# Side-chain swaps in an antibody Fv against ribosomal protein S27A

The target was 40S ribosomal protein S27A from Pentapetalae, possibly just one domain of it: MHKYDEALQEGMCCVVNGIFVKTSSGKTIALEVKCSDTIGNVKAMIQNKEGISPDEQVVIFNKMVPEDIDTLTYFYIKNESTLTLITKSKGDANICPDL

The starting binder was an antibody Fv: VH: EVQLLESGGGLVQPGGSLRLSCAASGFTLDDYAMSWVRQAPGKGLEWVSAIYEIVGITYYADSVKGRFTISRDNSKNTLYLQMNSLRAEDTAVYYCAKLSRSSRSFDFWGQGTLVTVSS VL: DIQMTQSPSSLSASVGDRVTITCRASQSGFGPLNWYQQKPGKAPKLLIYAASKLQSGVPSRFSGSGSGTDFTLTISSLQPEDFATYYCQQFYGNLATFGQGTKVEIK

Predicted starting complex, target first:
């Protein structure tokens, strides 16, 4: 059984109302979210706070790369989880794989 | 216009190695997750490997772990699959495919390149 | 292990028939379910994404439905150009899995 399958079984009751996004500069952004929010929604919230276009954003959680349509719950993003933000326009092309 | 063009297939003996290429045009390769998907003659589609966006995190099907390596050269906008320790069951047409971020589906495919592993 | 099982494995139908293909996942609650068409000698082509959403350029006679573990692709009025093999596909995290395929032959 894949680790994603096991975590889905554990997370049948979802409670997410706030998450953090850590940028490559070390800044941490707090976002108010719901379980049903998508990664695309999160990127739009980051744009509103930081001015970074969603097309320039790559979001990483727990060594996984969710896509815009994916919900937070699908990737087991829980309340107070921290996502990593990589931006394409800031020279992040050679990102170390040990995020 | 998005285009994907695979090359590098051919005939190889069991235990041999081969490197496939997929030249991409119409989009920047590391903006999207890219996959290799193979199809043995007369059989169905089997996902093989993926490399995700600029961060370059890679994934492999269990059937190829430790033998195949996905990589890319962004300066050439080209995806690669290094195949080592080839077996008869690796015989297939190999497609490269682009993942759409908004639909999480393989929205563009190349024409495929044939790999034959035979004595 | 996540497995996708399609039914039937093959079928023959006449032009104008309604054709239904099913896809069953061994487990539920995972990523979007997609459908692809593959004609002989050609690369696969995306038809349906997220179980029911029609890809741009795909004729409206194609539709998808389902949730959980059970999904259906329907061709409302089969056309001669619909002779092909159809595959369902789903993601589990960042890993992809395809169904074994359903071959549709036109009488």
């Amino acid at each position: 059984m894949h680790k994603y399958d096991e975590a889905l079984q554990e997370g049948m009751c979802c409670v997410v109302n706030g998450i953090f996004v850590k940028t490559s500069s070390g800044k941490t952004i707090a976002l108010e979210v719901k379980c049903s929010d998508t990664i695309g929604n999160v990127k739009a919230m980051i744009q509103n706070k930081e001015g970074i276009s969603p097309d320039e954003q790559v979001v990483i959680f727990n060594k996984m790369v969710p896509e815009d349509i994916d919900t937070l719950t699908y990737f087991y993003i829980k309340n107070e989880s921290t996502l990593t933000l990589i931006t394409k326009s800031k020279g992040d092309a050679n990102i170390c794989p040990d995020l | 216009e998005v285009q994907l063009l695979e090359s590098g297939g051919g005939l190889v003996q069991p235990g041999g190695s081969l490197r496939l290429s997929c030249a991409a045009s119409g989009f920047t390769l590391d903006d999207y997750a890219m996959s290799w998907v193979r199809q043995a003659p007369g059989k169905g589609l089997e996902w093989v490997s993926a490399i995700y966006e600029i961060v370059g995190i890679t994934y492999y099907a269990d059937s190829v772990k430790g033998r195949f390596t996905i990589s890319r050269d962004n300066s050439k906008n080209t995806l690669y699959l290094q195949m080592n320790s080839l077996r008869a069951e690796d015989t297939a047409v190999y497609y490269c495919a682009k993942l759409s971020r908004s639909s999480r589906s393989f929205d563009f495919w190349g024409q495929g390149t044939l790999v034959t592993v035979s004595s | 292990d996540i497995q996708m099982t399609q039914s039937p494995s093959s079928l023959s139908a006449s032009v104008g028939d309604r054709v239904t293909i099913t896809c069953r996942a061994s487990q539920s609650g995972f990523g979007p379910l997609n459908w692809y068409q593959q004609k002989p000698g050609k690369a696969p082509k995306l038809l349906i994404y997220a179980a029911s959403k029609l890809q741009s350029g795909v004729p409206s006679r194609f539709s998808g439905s389902g949730s959980g573990t059970d999904f259906t692709l329907t061709i409302s009025s089969l056309q001669p150009e619909d002779f092909a093999t159809y595959y369902c596909q789903q993601f589990y995290g960042n890993l992809a899995t395809f169904g074994q395929g359903t071959k549709v032959e036109i009488k």

H: and L: mark the binder's heavy and light chains, each numbered sequentially, and residues without a prefix belong to the target. Every structure and outcome here was computed, and none was measured.

The site combined hydrophobic strand residues such as Ile60 and Ile86 with the surrounding loops and helices. At the start, CDR-H2 covered that hydrophobic surface and nearby Val65. CDR-H3 faced the acidic Asp55, Glu67 and Asp70, CDR-H1 paired with Lys88, and the light chain met Tyr74. Each mutant was built on the best design so far, the baseline, and compared with it.

## L:N94Y

Predicted binding deteriorated sharply after L:N94Y. In CDR-L3, L:Asn94 had only grazed Met64, Val65 and Phe75, and the tyrosine mutant could not be placed reliably on the target. Perhaps there was no room for a large ring. We kept the starting design.

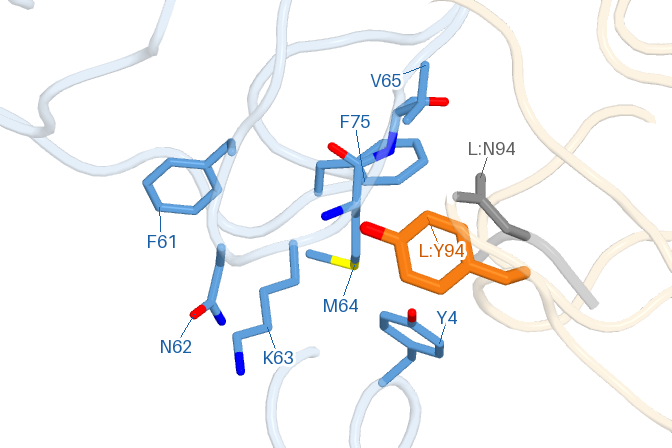
L:N94Y overlaid on the earlier pose near Met64, Val65 and Phe75, with the old side chain gray, the new one orange and target residues blue. The close-ups each come from a single predicted structure, whose polar contacts are dashed; the text counts only contacts that most of the models share.

## H:I54F

After H:I54F, the binder was predicted to bind tighter. H:Ile54, in CDR-H2, had rested against Ala93. Phenylalanine kept that contact and also reached Val58, Ile86, Thr87 and Lys88. Its broad ring probably covered strand surface that isoleucine had left exposed. This mutant became the baseline.

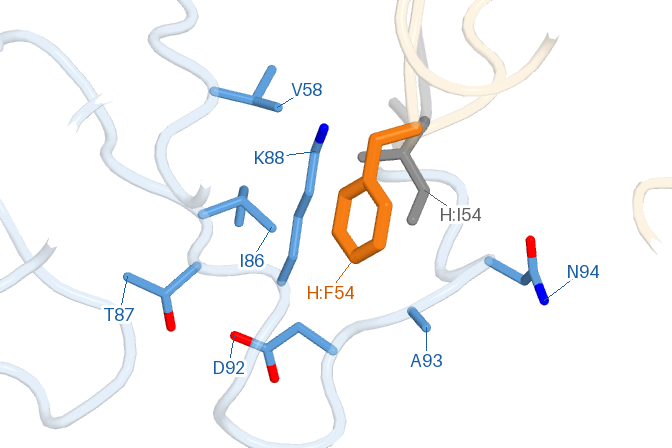
H:I54F beside Val58, Ile86, Thr87, Lys88 and Ala93.

## H:L99K, L:F30P and L:P32R

When H:L99K, L:F30P and L:P32R were modeled together, the complex was greatly destabilized. H:Leu99 in CDR-H3 had lain against Glu67. In CDR-L1, L:Phe30 had met Tyr74, while L:Pro32 had no steady partner. No dependable pose emerged. Adding one proline and removing another could have reshaped CDR-L1, but no single swap could be blamed, and the baseline stayed.

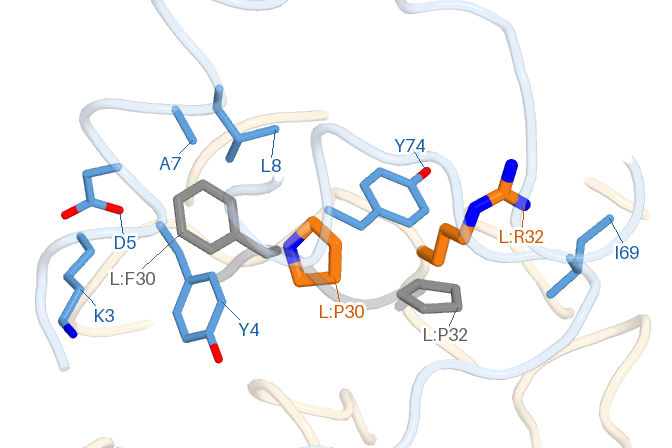
L:F30P and L:P32R overlaid on the earlier pose near Leu8, Ile69 and Tyr74.

## H:D30Q, H:I57T and L:G93T

The combination of H:D30Q, H:I57T and L:G93T was predicted to be a major setback. H:Asp30 had made no lasting contact, H:Ile57 had leaned on Leu99, and L:Gly93 had brushed Met64 and Phe75. Threonine offers less hydrophobic surface than isoleucine and less backbone freedom than glycine. With the binding position now uncertain, we could not tell which mattered, and the swaps were dropped.

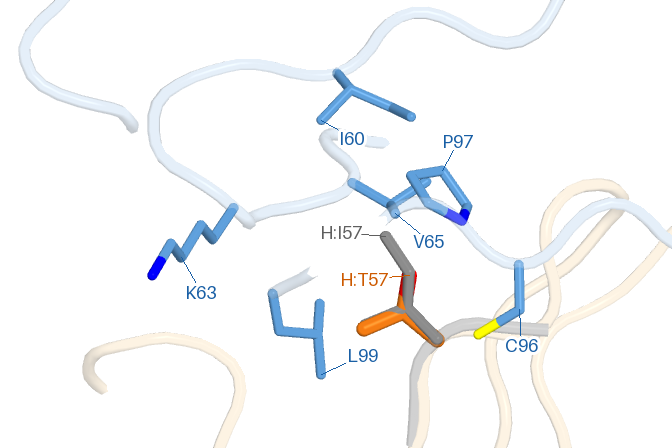
H:I57T overlaid on the earlier pose near Ile60, Val65 and Leu99.

## H:Y52W, H:L99F and L:S28D

With H:Y52W, H:L99F and L:S28D, computed binding came out far weaker than for the baseline. H:Tyr52 had sat against Val65 and H:Leu99 against Glu67, while L:Ser28 had no regular contact. The bulkier rings may have crowded this stretch of the target, but the mutant gave no trustworthy pose to check. It was set aside.

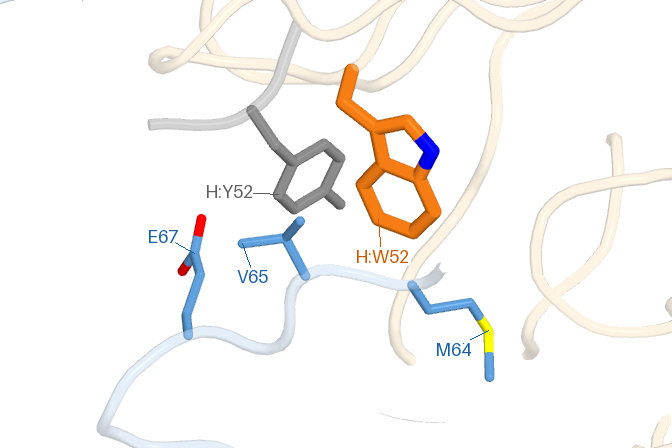
H:Y52W beside Met64, Val65 and Glu67.

## H:E53Y and H:R104K

Predicted binding improved greatly after H:E53Y and H:R104K. In CDR-H2, H:Glu53 had put a negative charge close to Glu67. Tyrosine removed that pairing, hydrogen-bonded to Glu67, and laid its ring against Val58 and Val65. In CDR-H3, H:Lys104 preserved the arginine's salt bridge to Asp70 but let go of Phe75.

Elsewhere, H:Asp30 gained a salt bridge to Lys88, while H:Val55 and H:Arg101 gave up some contacts. Trading repulsion for a hydrogen bond was an appealing explanation, though neither swap was tested alone. Both entered the baseline.

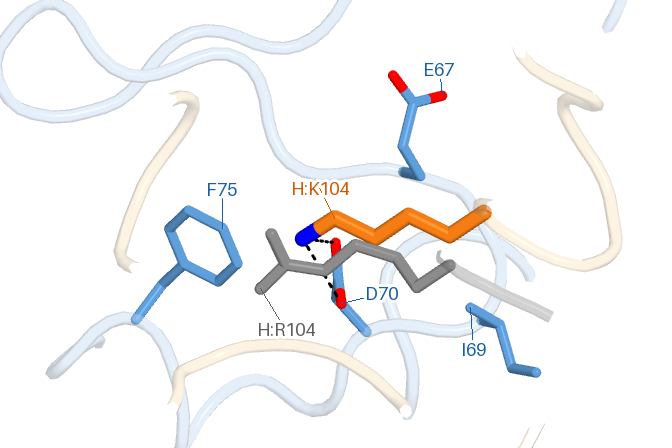
H:R104K beside Glu67, Ile69, Asp70 and Phe75.

## H:Y52F and H:F54H

After H:Y52F and H:F54H, the binder was expected to bind much more loosely. H:Phe52 still met Val65, as the tyrosine had. H:His54 retained Val58 and Lys88 and hydrogen-bonded to the Thr87 backbone, but no longer covered Ile86. A smaller, more polar ring may have suited this hydrophobic patch poorly, although the lost hydroxyl at H:52 could also have mattered. The baseline held.

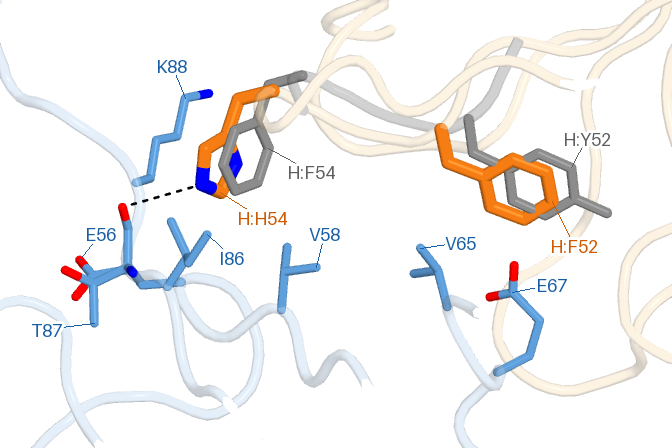
H:F54H and H:Y52F among Val58, Val65, Ile86, Thr87 and Lys88.

## H:V55L, H:S102F and L:F30W

When H:V55L, H:S102F and L:F30W were modeled, the complex lost a great deal of stability. H:Val55 had nestled against Val58 and Ile86, H:Ser102 had skimmed Ile69, and L:Phe30 had lain along Tyr74, Phe75 and Tyr76. Every swap added bulk, so crowding was plausible, but the model settled on no clear arrangement. None was kept.

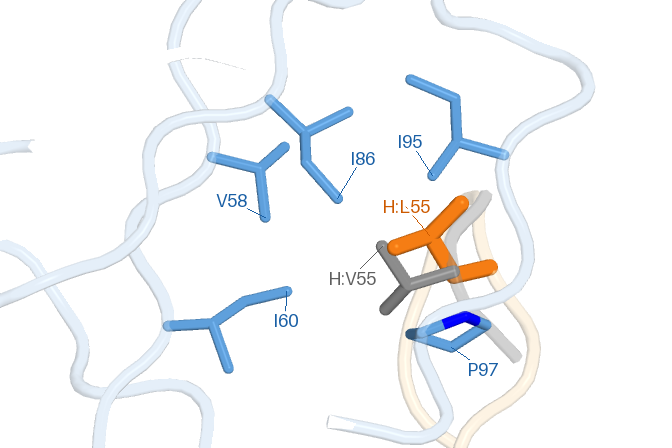
H:V55L near Val58, Ile60, Ile86 and Pro97.

## H:D31F

H:D31F was predicted to be an improvement. In CDR-H1, H:Asp31 had formed a salt bridge with Lys88. Phenylalanine instead lay against Glu56, Lys88 and Lys90, and H:Phe54 also reached Glu56.

Why would a ring suit charged neighbors? Lysine and glutamate have hydrocarbon stems that a ring can cover. And since H:Asp30 already paired with Lys88, the second aspartate was probably dispensable. The swap joined the baseline.

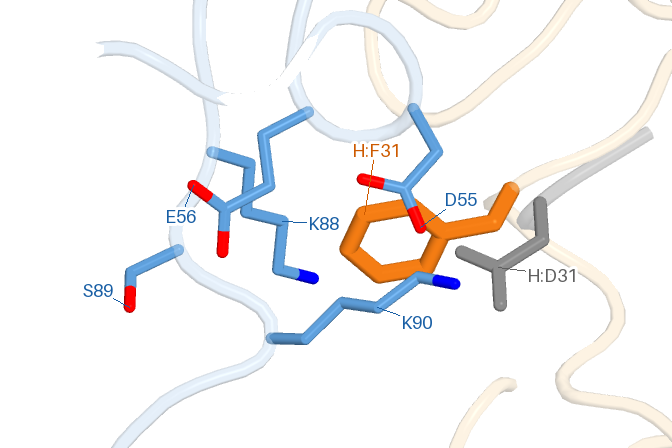
H:D31F beside Glu56, Lys88 and Lys90.

## H:K104R and L:F30S

With H:K104R and L:F30S, predicted binding came out far below the baseline. The restored arginine kept the Asp70 salt bridge and regained Phe75. L:Ser30 settled against Tyr74, which the phenylalanine by then only grazed. These contacts did not explain the loss, and we carried neither swap forward.

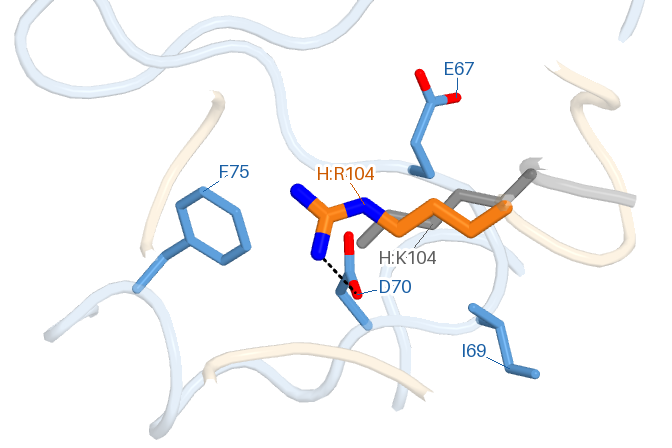
H:K104R beside Glu67, Asp70 and Phe75.

## H:V55L

Modeled binding deteriorated severely after H:V55L alone. Valine had touched Val58 and Ile86, whereas leucine kept Ile86 but exchanged Val58 for Pro97. H:Ile57 and H:Arg101 picked up contacts, but H:Phe31 lost Lys90 and H:Phe54 lost Glu56. The longer side chain apparently disturbed its neighbors' fit, and it may have contributed to the earlier triple mutant's loss too. Valine stayed.

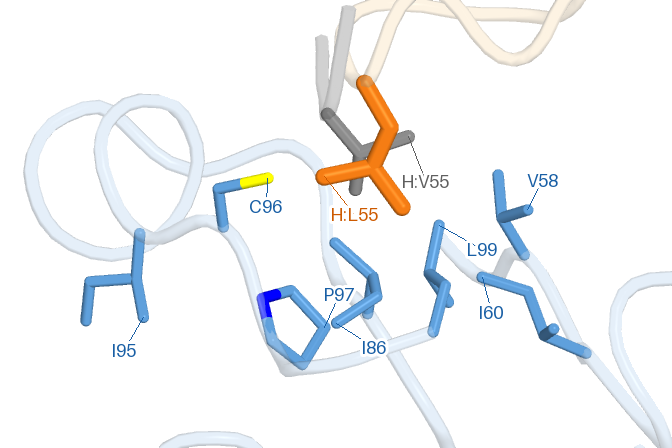
H:V55L among Val58, Ile60, Ile86 and Pro97.

## H:R101K

After H:R101K, the binder was predicted to bind more loosely. Though close to the like-charged Lys43, H:Arg101 in CDR-H3 had rested on Asp55, hydrogen-bonded to the Gln57 backbone, and made a backbone-to-backbone bond with Asp68. Lysine made only glancing contacts, the pose shifted, and H:Phe31 lost Lys90. Charge alone seemed unable to replace arginine's reach and hydrogen bonding, so arginine remained.

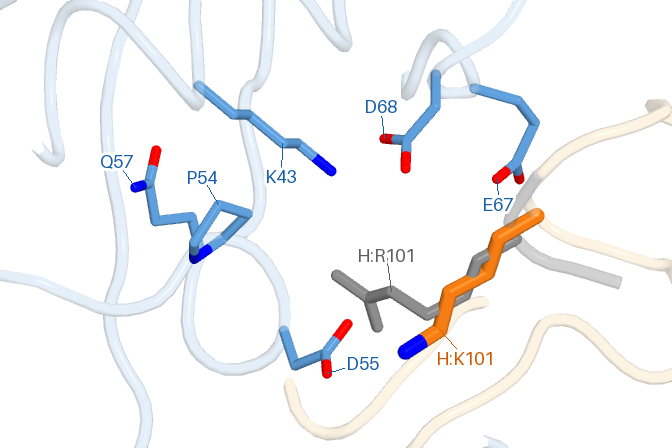
H:R101K near Lys43, Asp55, Gln57 and Asp68.

## H:R101I

When H:R101I was modeled, the complex was strongly destabilized. Isoleucine lost the arginine's hold on Asp55, Gln57 and Asp68, and merely brushed Glu67 and Asp68. The binder moved, bringing H:Lys104 against Ile69 but parting H:Phe31 from Lys90 and H:Phe54 from Glu56. A short, nonpolar side chain presumably had little to offer this acidic surface. The baseline was unchanged.

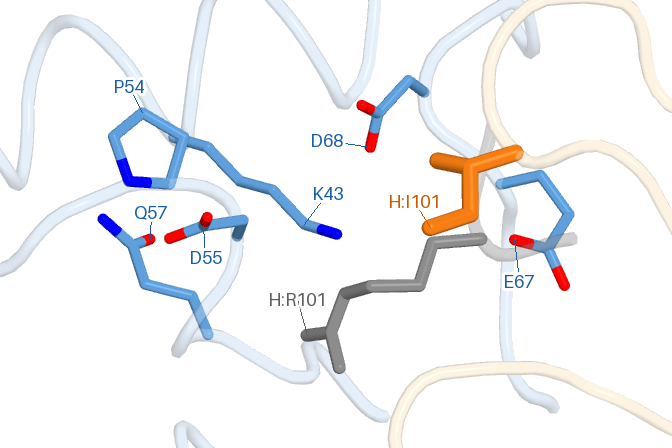
H:R101I near Asp55, Gln57, Glu67 and Asp68.

## L:G93E and L:N94L

The pair L:G93E and L:N94L was a large predicted setback. L:Gly93 had lightly touched Met64 and Phe75, while L:Asn94 by now lay against Val65 and hydrogen-bonded to its backbone. Leucine's side chain could not make such a bond, and glutamate brought charge to hydrophobic neighbors. Either might have hurt, but no credible pose was found, and both were discarded.

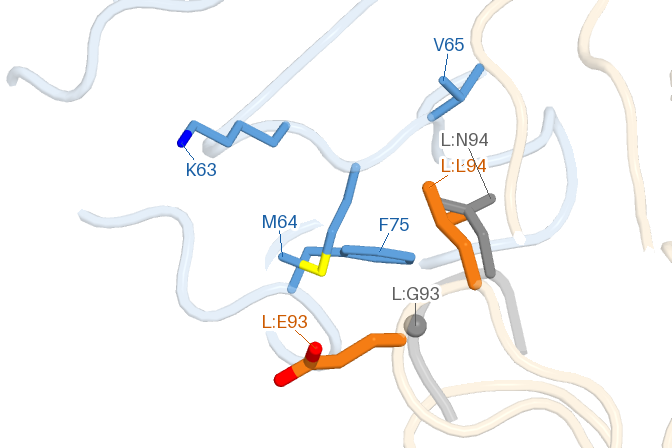
L:N94L and L:G93E overlaid on the earlier pose near Met64, Val65 and Phe75.

## H:F31L, H:Y53W and L:F30M

With H:F31L, H:Y53W and L:F30M, computed binding came out much weaker than for the baseline. H:Phe31 had covered Glu56, Lys88 and Lys90, H:Tyr53 had bridged Val58, Val65 and Glu67, and L:Phe30 had only skirted Tyr74. The swaps removed both the H:31 ring and the hydroxyl suited to Glu67, but an unresolved pose left the cause open. We kept the baseline.

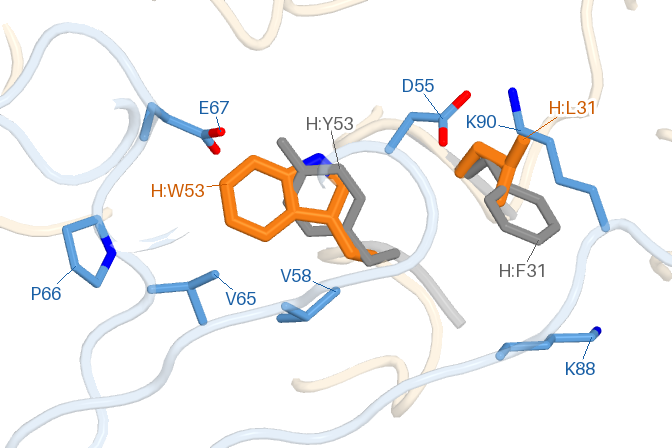
H:Y53W and H:F31L overlaid on the earlier pose near Val58, Val65, Glu67, Lys88 and Lys90.

## H:F54N

Predicted binding deteriorated steeply after H:F54N. Phenylalanine had spanned Glu56, Val58, Ile86, Thr87 and Lys88, while asparagine made just faint contact with Asp92 and Ala93. The pose shifted. H:Val55 regained Ile60, but H:Asp30, H:Phe31 and H:Tyr53 all lost contacts. Taken with the isoleucine and histidine results, this suggested that a large hydrophobic ring here anchored its neighbors. Phenylalanine stayed.

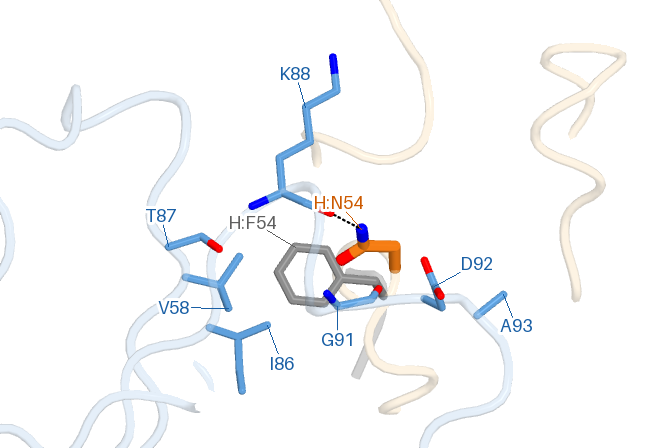
H:F54N near Val58, Ile86, Lys88, Asp92 and Ala93.

## H:R101Q and H:S102N

After H:R101Q and H:S102N, the binder was expected to bind far more loosely. Glutamine reproduced none of the arginine's firm contacts, and H:Asn102 grazed Asp68 and Ile69 just as serine had. Again H:Phe31 lost Lys90 and H:Phe54 lost Glu56. The resemblance to the isoleucine mutant pointed toward the missing arginine, though this pair could not prove it. Neither swap was retained.

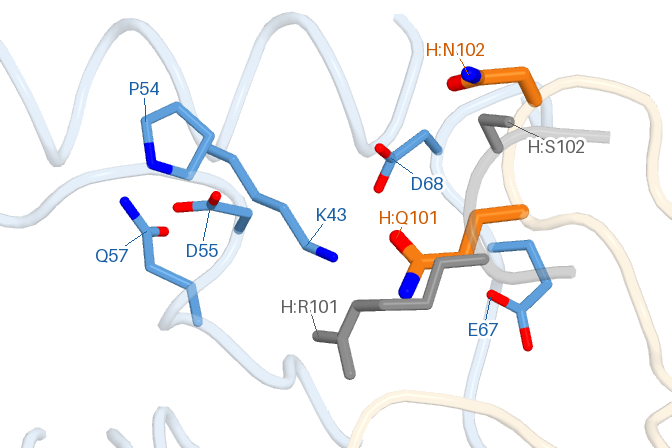
H:R101Q and H:S102N near Asp55, Gln57, Glu67 and Asp68.

## H:L99K, L:P32R and L:G93R

When H:L99K, L:P32R and L:G93R were modeled, the complex was stabilized. H:Lys99 turned leucine's simple contact with Glu67 into a salt bridge, and L:Arg32 met Ile69 as proline had. Where glycine had hardly reached Met64 and Phe75, L:Arg93 lay against both, as well as Tyr74, with which it formed hydrogen bonds.

The pose shifted, bringing H:Gly26 and H:Thr28 into hydrogen bonds with the target's Asn94. H:Arg101 gave up its bonds to Gln57 and Asp68, and H:Lys104 left Glu67.

Recall that H:L99K and L:P32R had fared badly alongside L:F30P. Both the partner swap and the baseline differed here, so their value seemed to depend on context, and no one swap earned the credit. All three were kept.

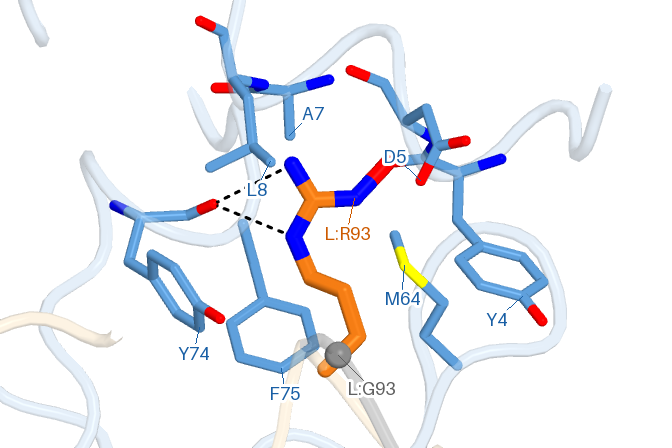
L:G93R near Met64, Tyr74 and Phe75, with the old binder laid onto the new pose.

## The resulting design

That mutant was the best overall, with a confidently modeled interface and predicted binding far stronger than at the start. It carried H:D31F, H:E53Y, H:I54F, H:L99K, H:R104K, L:P32R and L:G93R.

Its sequence was: VH: EVQLLESGGGLVQPGGSLRLSCAASGFTLDFYAMSWVRQAPGKGLEWVSAIYYFVGITYYADSVKGRFTISRDNSKNTLYLQMNSLRAEDTAVYYCAKKSRSSKSFDFWGQGTLVTVSS VL: DIQMTQSPSSLSASVGDRVTITCRASQSGFGRLNWYQQKPGKAPKLLIYAASKLQSGVPSRFSGSGSGTDFTLTISSLQPEDFATYYCQQFYRNLATFGQGTKVEIK

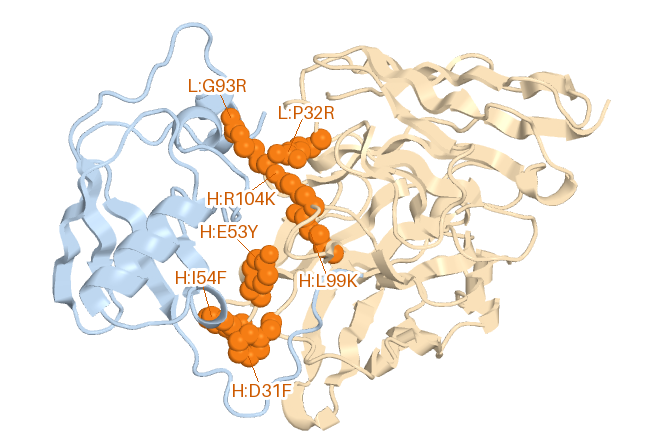
The whole final complex, with the target pale blue, the binder pale orange, and side chains that differ from the start as orange spheres.

## What the target wanted from a binder

The predictions favored a closely fitted hydrophobic CDR-H2, with phenylalanine at H:54 and compact valine at H:55 over Val58 and Ile86. Beside them they favored phenylalanine at H:31 along Lys88 and Lys90, while H:Asp30 supplied the salt bridge. These choices at H:31, H:54 and H:55 each had support from single swaps.

Around Glu67 and Asp70, they favored hydrogen-bond donors and positive charge: tyrosine at H:53 and lysines at H:99 and H:104. That evidence came from combinations, as did the case for L:Arg93 against Tyr74 and Phe75. Arginine was preferred at H:101, although its replacements were all tried before it moved to Ile95 in the final pose. L:Asn94 provided a small polar partner for the Val65 backbone.

The predictions argued against a small polar residue at H:54, a longer side chain at H:55, a bulky ring at L:94 and the loss of H:Arg101. More tentatively, they disfavored an acid facing Glu67 and replacing L:Phe30, which was only ever changed alongside other positions.